# Minibinder variants against ribosomal protein uL29

The target is the bacterial large ribosomal subunit protein uL29.

Target sequence: MKAAKLRDLSEDELRQRARELTEEVFNLRFQLSMGVAKNPSRVGQARRDLARVNTVLRERAVDARGAASATSGAAGLGSKRTSG

Starting binder: NSAQKKMMKIIDKNFKLDIKELFDFFKNNADADPDYIFDYLNFTFEIFMKQAKKHVDEFIKKNPGADPKKFDKQLKKIEKEFEKIMKKFKKAFQ

This is the structural model for those sequences.
Amino acid sequence: MKAAKLRDLSEDELRQRARELTEEVFNLRFQLSMGVAKNPSRVGQARRDLARVNTVLRERAVDARGAASATSGAAGLGSKRTSG
Amino acid sequence: NSAQKKMMKIIDKNFKLDIKELFDFFKNNADADPDYIFDYLNFTFEIFMKQAKKHVDEFIKKNPGADPKKFDKQLKKIEKEFEKIMKKFKKAFQ
Repeated sequence: MKAAKLRDLSEDELRQRARELTEEVFNLRFQLSMGVAKNPSRVGQARRDLARVNTVLRERAVDARGAASATSGAAGLGSKRTSG
Repeated sequence: NSAQKKMMKIIDKNFKLDIKELFDFFKNNADADPDYIFDYLNFTFEIFMKQAKKHVDEFIKKNPGADPKKFDKQLKKIEKEFEKIMKKFKKAFQ
């Protein structure tokens, strides 16, 4: 799934997706270690998908710091979300 | 029991891989919010423990001669090692 489509998801949906993919990656890694993996190529696919989800989550964590800084630096506006 | 020893080695190997990935994540994301970094590290370890316990349970079901107490001891040792590593990461931010 492309990162652009992931940005349409809520943070809660992204965290749930990350949890599911992390569980899949670790499960598949254990299966590979035990010599019982049925689909070894799925590890790479799942890791790629997880990396894309984590990229979006990290972007939001960085944006949240930038938003807090912009709110701090927006003294001239005086707005704490004037709308509410 | 050589099957149980092999399973315990697999668990240790996967934990070492997870630790390497956590160090790489920490290094590559040091500019992000610390709460995000530590949430990710804790979350990832929680999932590791969940998957390790799942595979241990399945192993014990298939191997009636297995000793569950040895796996419990191993997993508790892994938890203590993770807590020690997390303290080092927290110190690096302070």

All structures and binding effects are computed by a model, not measured.

1. I47Q/F48Q alters helix 2 of the starting binder, the first reference. I47 contacts target T22, E23 and F26, while F48 lies against target F26 and F30. Predicted affinity decreases, and the reference stays. The variant cannot be placed reliably, perhaps because polar glutamines cover the aromatic patch poorly.

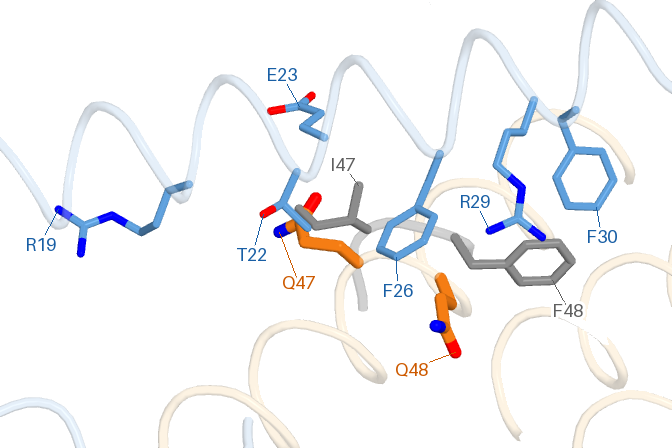
I47Q/F48Q near target T22, E23, F26 and F30, with old side chains gray, new ones orange and target residues blue. Throughout, dashed lines are the polar contacts of just the one model drawn; the discussion ignores those that don't recur across predictions.

2. N14R/L17E/N29Y changes helix 1. N14 hydrogen-bonds to target R29 and S33 and touches F30, L17 rests on target R29, and N29 grazes target R58. The score is about level, so the reference is retained. E17 pairs with target R29 and Y29 meets target R58, but R14 brings a like charge near target R29, and binder E21 loses its salt bridges. Gains and losses may cancel.

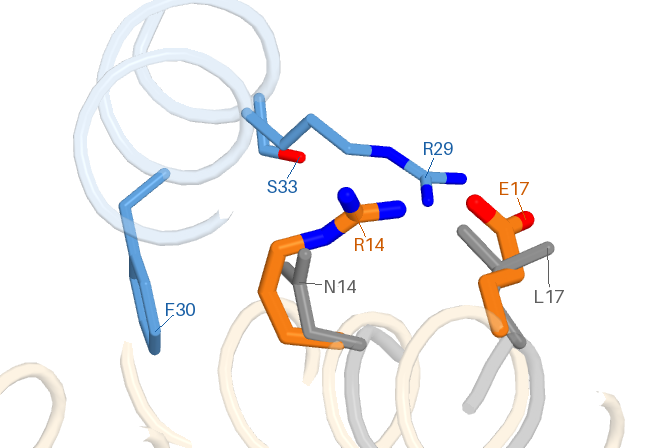
N14R/L17E beside target R29, F30 and S33.

3. I10H/E46K/I47W replaces I10, which contacts target S33 and M34 from helix 1, along with the unengaged E46 and the I47 lying on target T22, E23 and F26. This variant is far inferior by the score and is dropped. No dependable complex emerges. Tryptophan may be too bulky here, though the replacements cannot be separated.

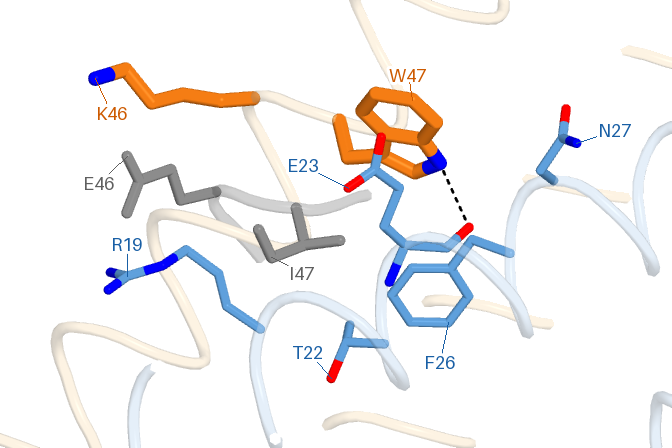
I47W/E46K near target T22, E23, F26 and N27.

4. E21Y/T44L/I47D involves E21, salt-bridged from helix 1 to target R29 and R47, and T44 and I47, both touching target F26. It is expected to reduce affinity and is not kept. The binding geometry is uncertain. Removing the salt bridges and putting an acid beside target E23 could both be costly.

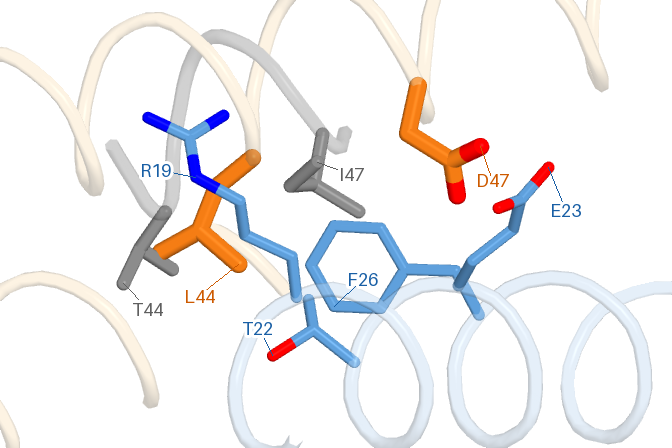
I47D/T44L with target R19, T22, E23 and F26.

5. I11V shortens a helix 1 residue that only brushes target F30. Predicted affinity increases, making this the reference. Valine touches that ring just as lightly, so the contacts do not explain the gain.

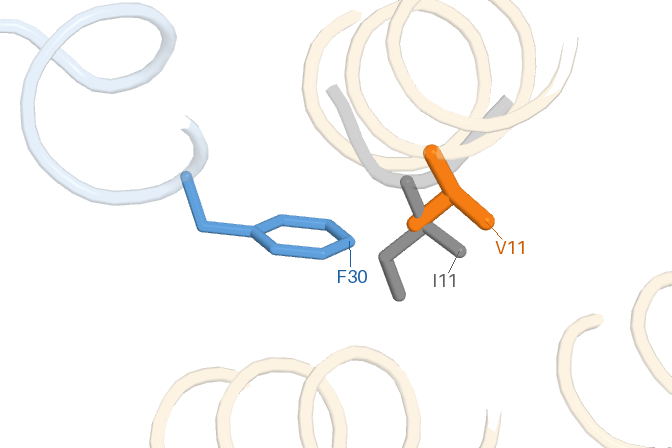
I11V next to target F30.

6. I10Y puts a ring where isoleucine meets target S33 and M34. The variant is inferior by the score, and I10 stays. Tyrosine keeps the same partners, leaving the cause unclear; a smaller aliphatic group may simply fit better.

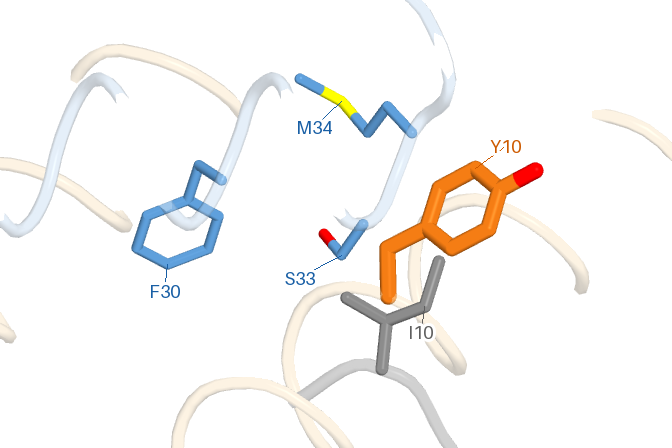
I10Y with target F30, S33 and M34.

7. Y40E/H55Y/E81D replaces H55 in helix 2, which hydrogen-bonds to target N27 and contacts F30 and M34. Y40 in helix 2 and E81 in helix 3 have no stable partners. Predicted affinity falls, and the reference holds. Y55 preserves the histidine's contacts, E40 pairs with target R15, and D81 remains unengaged. These contacts offer no clear reason for the decline.

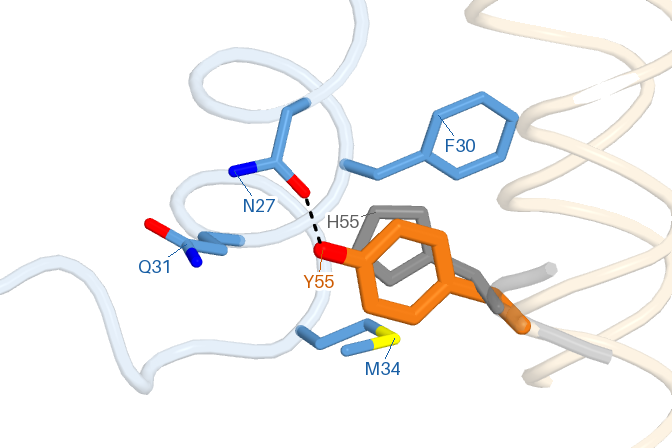
H55Y among target N27, F30, Q31 and M34.

8. D35P/Y40I/I47M lies within helix 2, and of the three only I47 has steady contacts, with target T22, E23 and F26. Reduced affinity is expected, so none is adopted. M47 reaches the same residues, I40 skims target N54, and P35 has no lasting partner. Methionine's flexibility, proline's backbone constraint or loss of the tyrosine ring could be responsible.

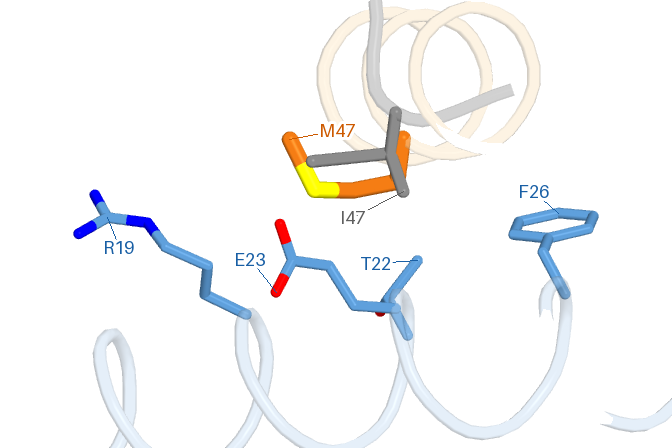
I47M against target R19, T22, E23 and F26.

9. Y40E alone replaces the tyrosine that lacks a stable target contact. By the score it is inferior, and Y40 remains. E40 again forms a salt bridge with target R15, and the binder shifts position. This replacement could account for the loss in variant 7, and it shows that an added charge pair need not improve the prediction.

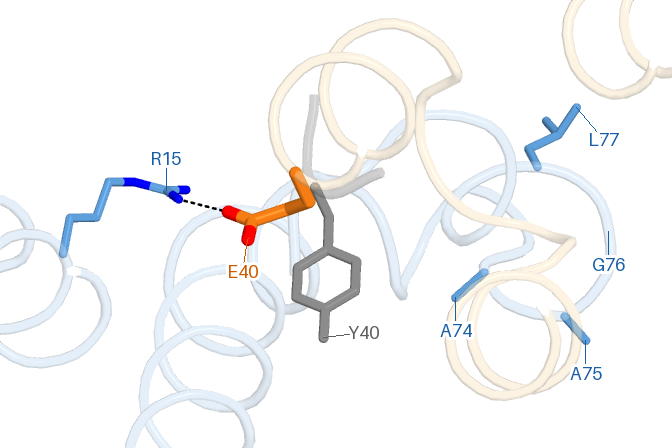
Y40E with target R15 and A74 to L77.

10. N14Y/F25L/F48P affects N14, which hydrogen-bonds to target R29 and S33 and touches F30, and F48, which covers target F26 and F30. F25 in helix 1 has no consistent contact. Predicted affinity decreases sharply, and the variant is discarded. The model finds no reliable arrangement. Proline probably disrupts helix 2 while removing an aromatic contact, although the other replacements may contribute.

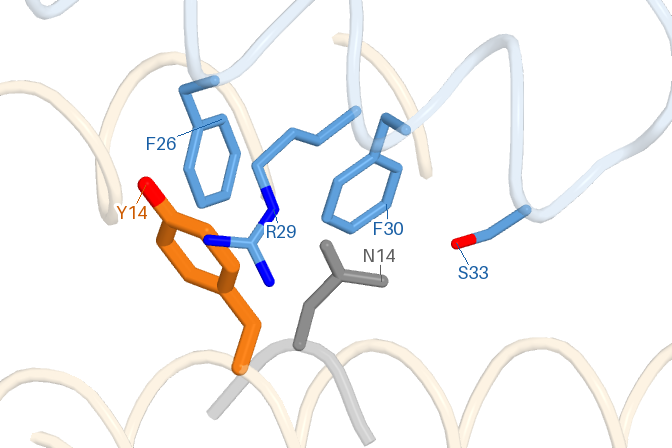
N14Y near target F26, R29, F30 and S33.

11. I47K/Q51F changes successive turns of helix 2, with I47 on target T22, E23 and F26 and Q51 on target F26, N27 and F30. The pair scores below the reference and is set aside. K47 forms a salt bridge with target E23 but leaves T22, F51 adds contact with target E23, and binder F48 loses target F26. The charge pair seemingly fails to repay the lost packing.

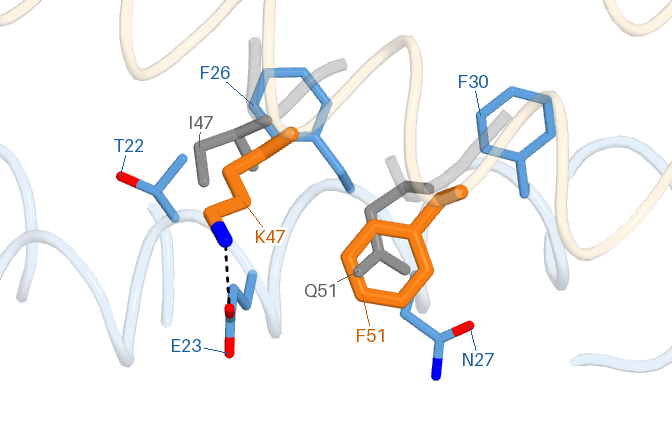
I47K/Q51F facing target T22, E23, F26, N27 and F30.

12. D18A/Y36W replaces two residues with marginal contacts: D18 in helix 1 near target F26 and R29, and Y36 in helix 2 near target R58. Predicted affinity increases greatly, and both replacements enter the reference. Binder A18 settles on target F26, W36 spreads across target R15, N54, L57, R58 and A61, and binder A32 gains target A61. The larger ring probably buries more surface, while alanine may suit a phenylalanine neighbor better than an acid does. Neither effect is isolated.

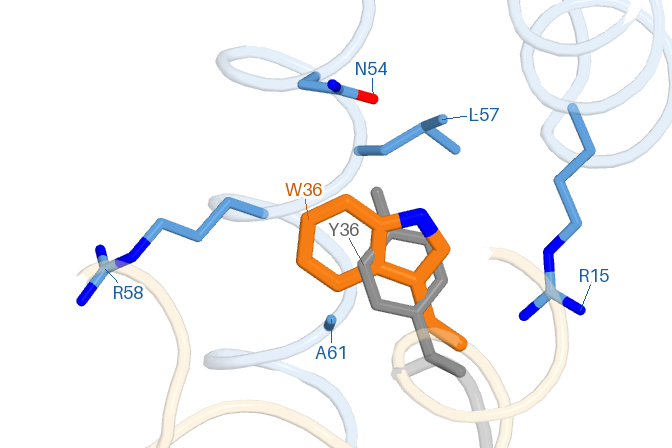
Y36W, with the old binder overlaid on the new pose, beside target R15, N54, L57, R58 and A61.

13. D31R/K50R alters two salt bridges, from loop residue D31 to target R58 and from K50 in helix 2 to target E23. Expected affinity is essentially unchanged, and the reference stands. R50 keeps its bridge. R31 makes a backbone hydrogen bond to target R65 despite their like charges, which may offset the contacts binder A32 and D33 lose with target A61.

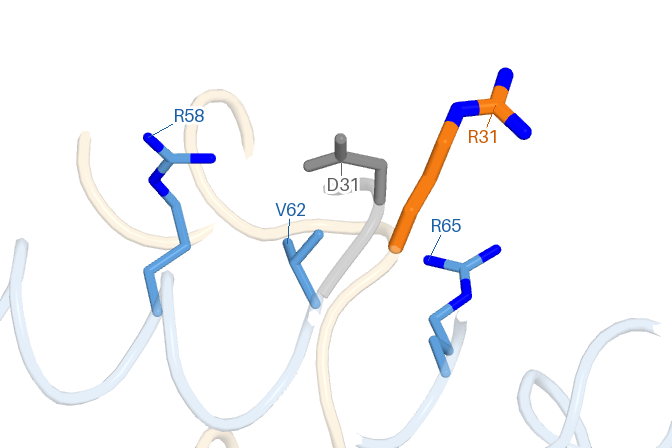
D31R near target R58, V62 and R65.

14. D31R/W36F/F43D replaces D31, paired with target R58; W36, spanning target R15, N54, L57, R58 and A61; and F43, resting on target A18, R19 and T22 from helix 2. The variant is inferior by the score and is not retained. D43 pairs with target R19, R31 has no steady partner, and F36 reaches only target L57. The neighboring loop also leaves target A61. Reduced packing around position 36 is a plausible cause.

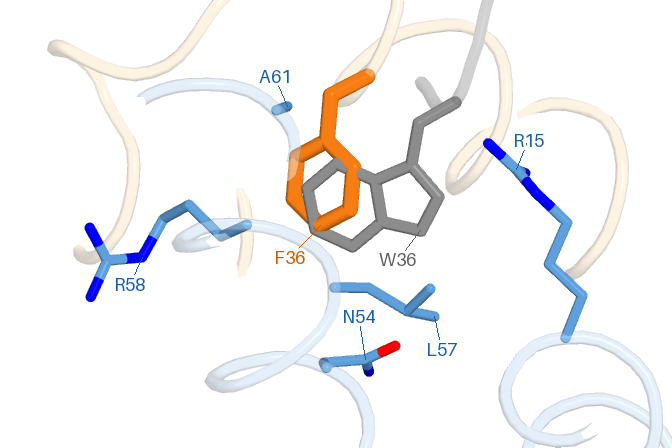
W36F with target R15, N54, L57, R58 and A61.

15. N28A/N29S/F43D changes two asparagines at the end of helix 1, both hydrogen-bonded to target R58 (N28 through backbone), and again F43 on target A18, R19 and T22. This variant is superior by the score and becomes the reference. S29 keeps its hydrogen bond, A28 only grazes target R58, and D43 pairs with target R19. Binder A30 gains a backbone hydrogen bond to target R65 and binder Y40 meets target N54, although W36 loses target R15 and N54. Smaller residues may let the loop settle, and an acid plausibly suits the nearby arginines. F43D also appears in variant 14, so its own contribution is unresolved.

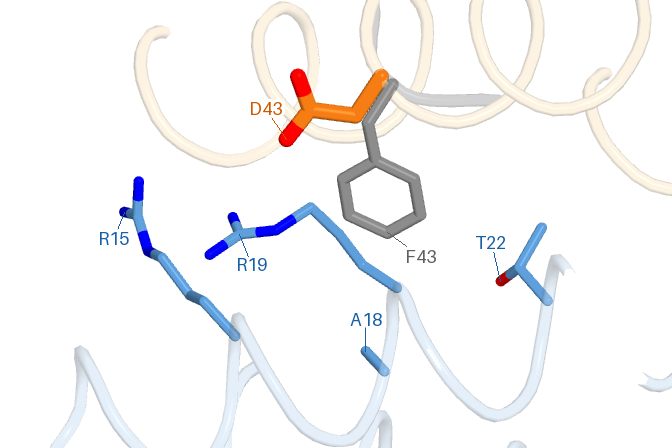
F43D beside target R15, A18, R19 and T22.

16. A30E/T44D introduces acids at loop residue A30, which has a backbone hydrogen bond to target R65, and at T44, which touches target T22 and F26. The combination is expected to reduce affinity and is left out. E30 keeps the backbone bond, but D44 loses target T22, and target R15 switches from binder D39 to D43. A charge against the target's F26 ring is probably unfavorable.

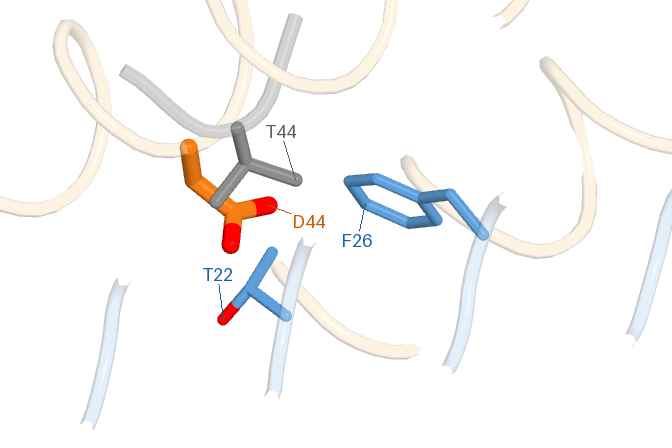
T44D next to target T22 and F26.

17. E21D/D31R shortens the acid bridging target R29 and R47 and reverses the charge of D31, now linked to target R65 by a backbone hydrogen bond. Predicted affinity stays about the same, so the reference is kept. D21 preserves both salt bridges, while R31 only brushes target V62 and R65. Charge seems to matter more than length at position 21.

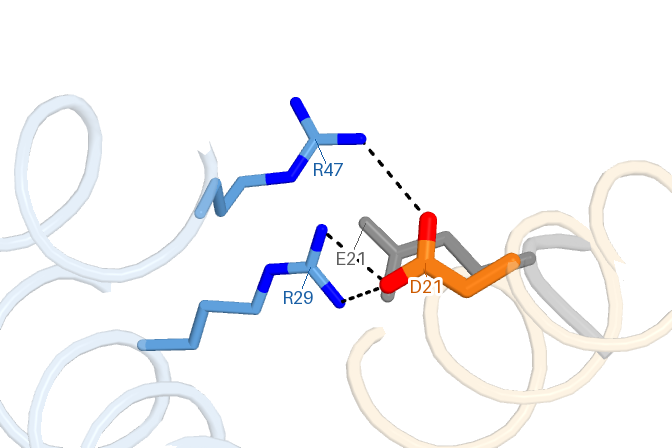
E21D with target R29 and R47.

The best design is variant 15, which carries I11V/D18A/N28A/N29S/Y36W/F43D. It is far superior to the start by the score, and its interface is confidently modelled.

Final binder: NSAQKKMMKIVDKNFKLAIKELFDFFKASADADPDWIFDYLNDTFEIFMKQAKKHVDEFIKKNPGADPKKFDKQLKKIEKEFEKIMKKFKKAFQ

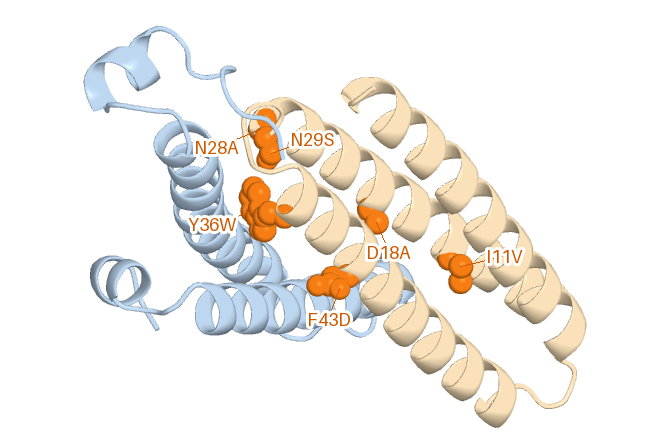
The final complex, with the target pale blue, the binder pale orange and side chains that differ from the start as orange spheres.

The predictions favor uncharged, largely hydrophobic cover for target F26, F30 and M34. Binder I10, A18, T44, I47 and F48 supply it, while N14, Q51 and H55 add both packing and hydrogen bonds, and valine is preferred to isoleucine at 11. A second patch, target L57, R58 and A61, appears to suit tryptophan at binder position 36, with small residues at 28 and 29 and the adjoining loop making backbone hydrogen bonds to target A61 and R65. Around these patches, the favored design has acids at 21, 39 and 43 facing target arginines and a basic residue at 50 facing target E23.

The predictions argue against tyrosine at binder position 10 and glutamate at 40. They also discourage replacing I47 or F48, shrinking W36 or placing an acid at 44, although that evidence comes only from combined replacements. New salt bridges appear to be a poor trade when they cost packing on either patch.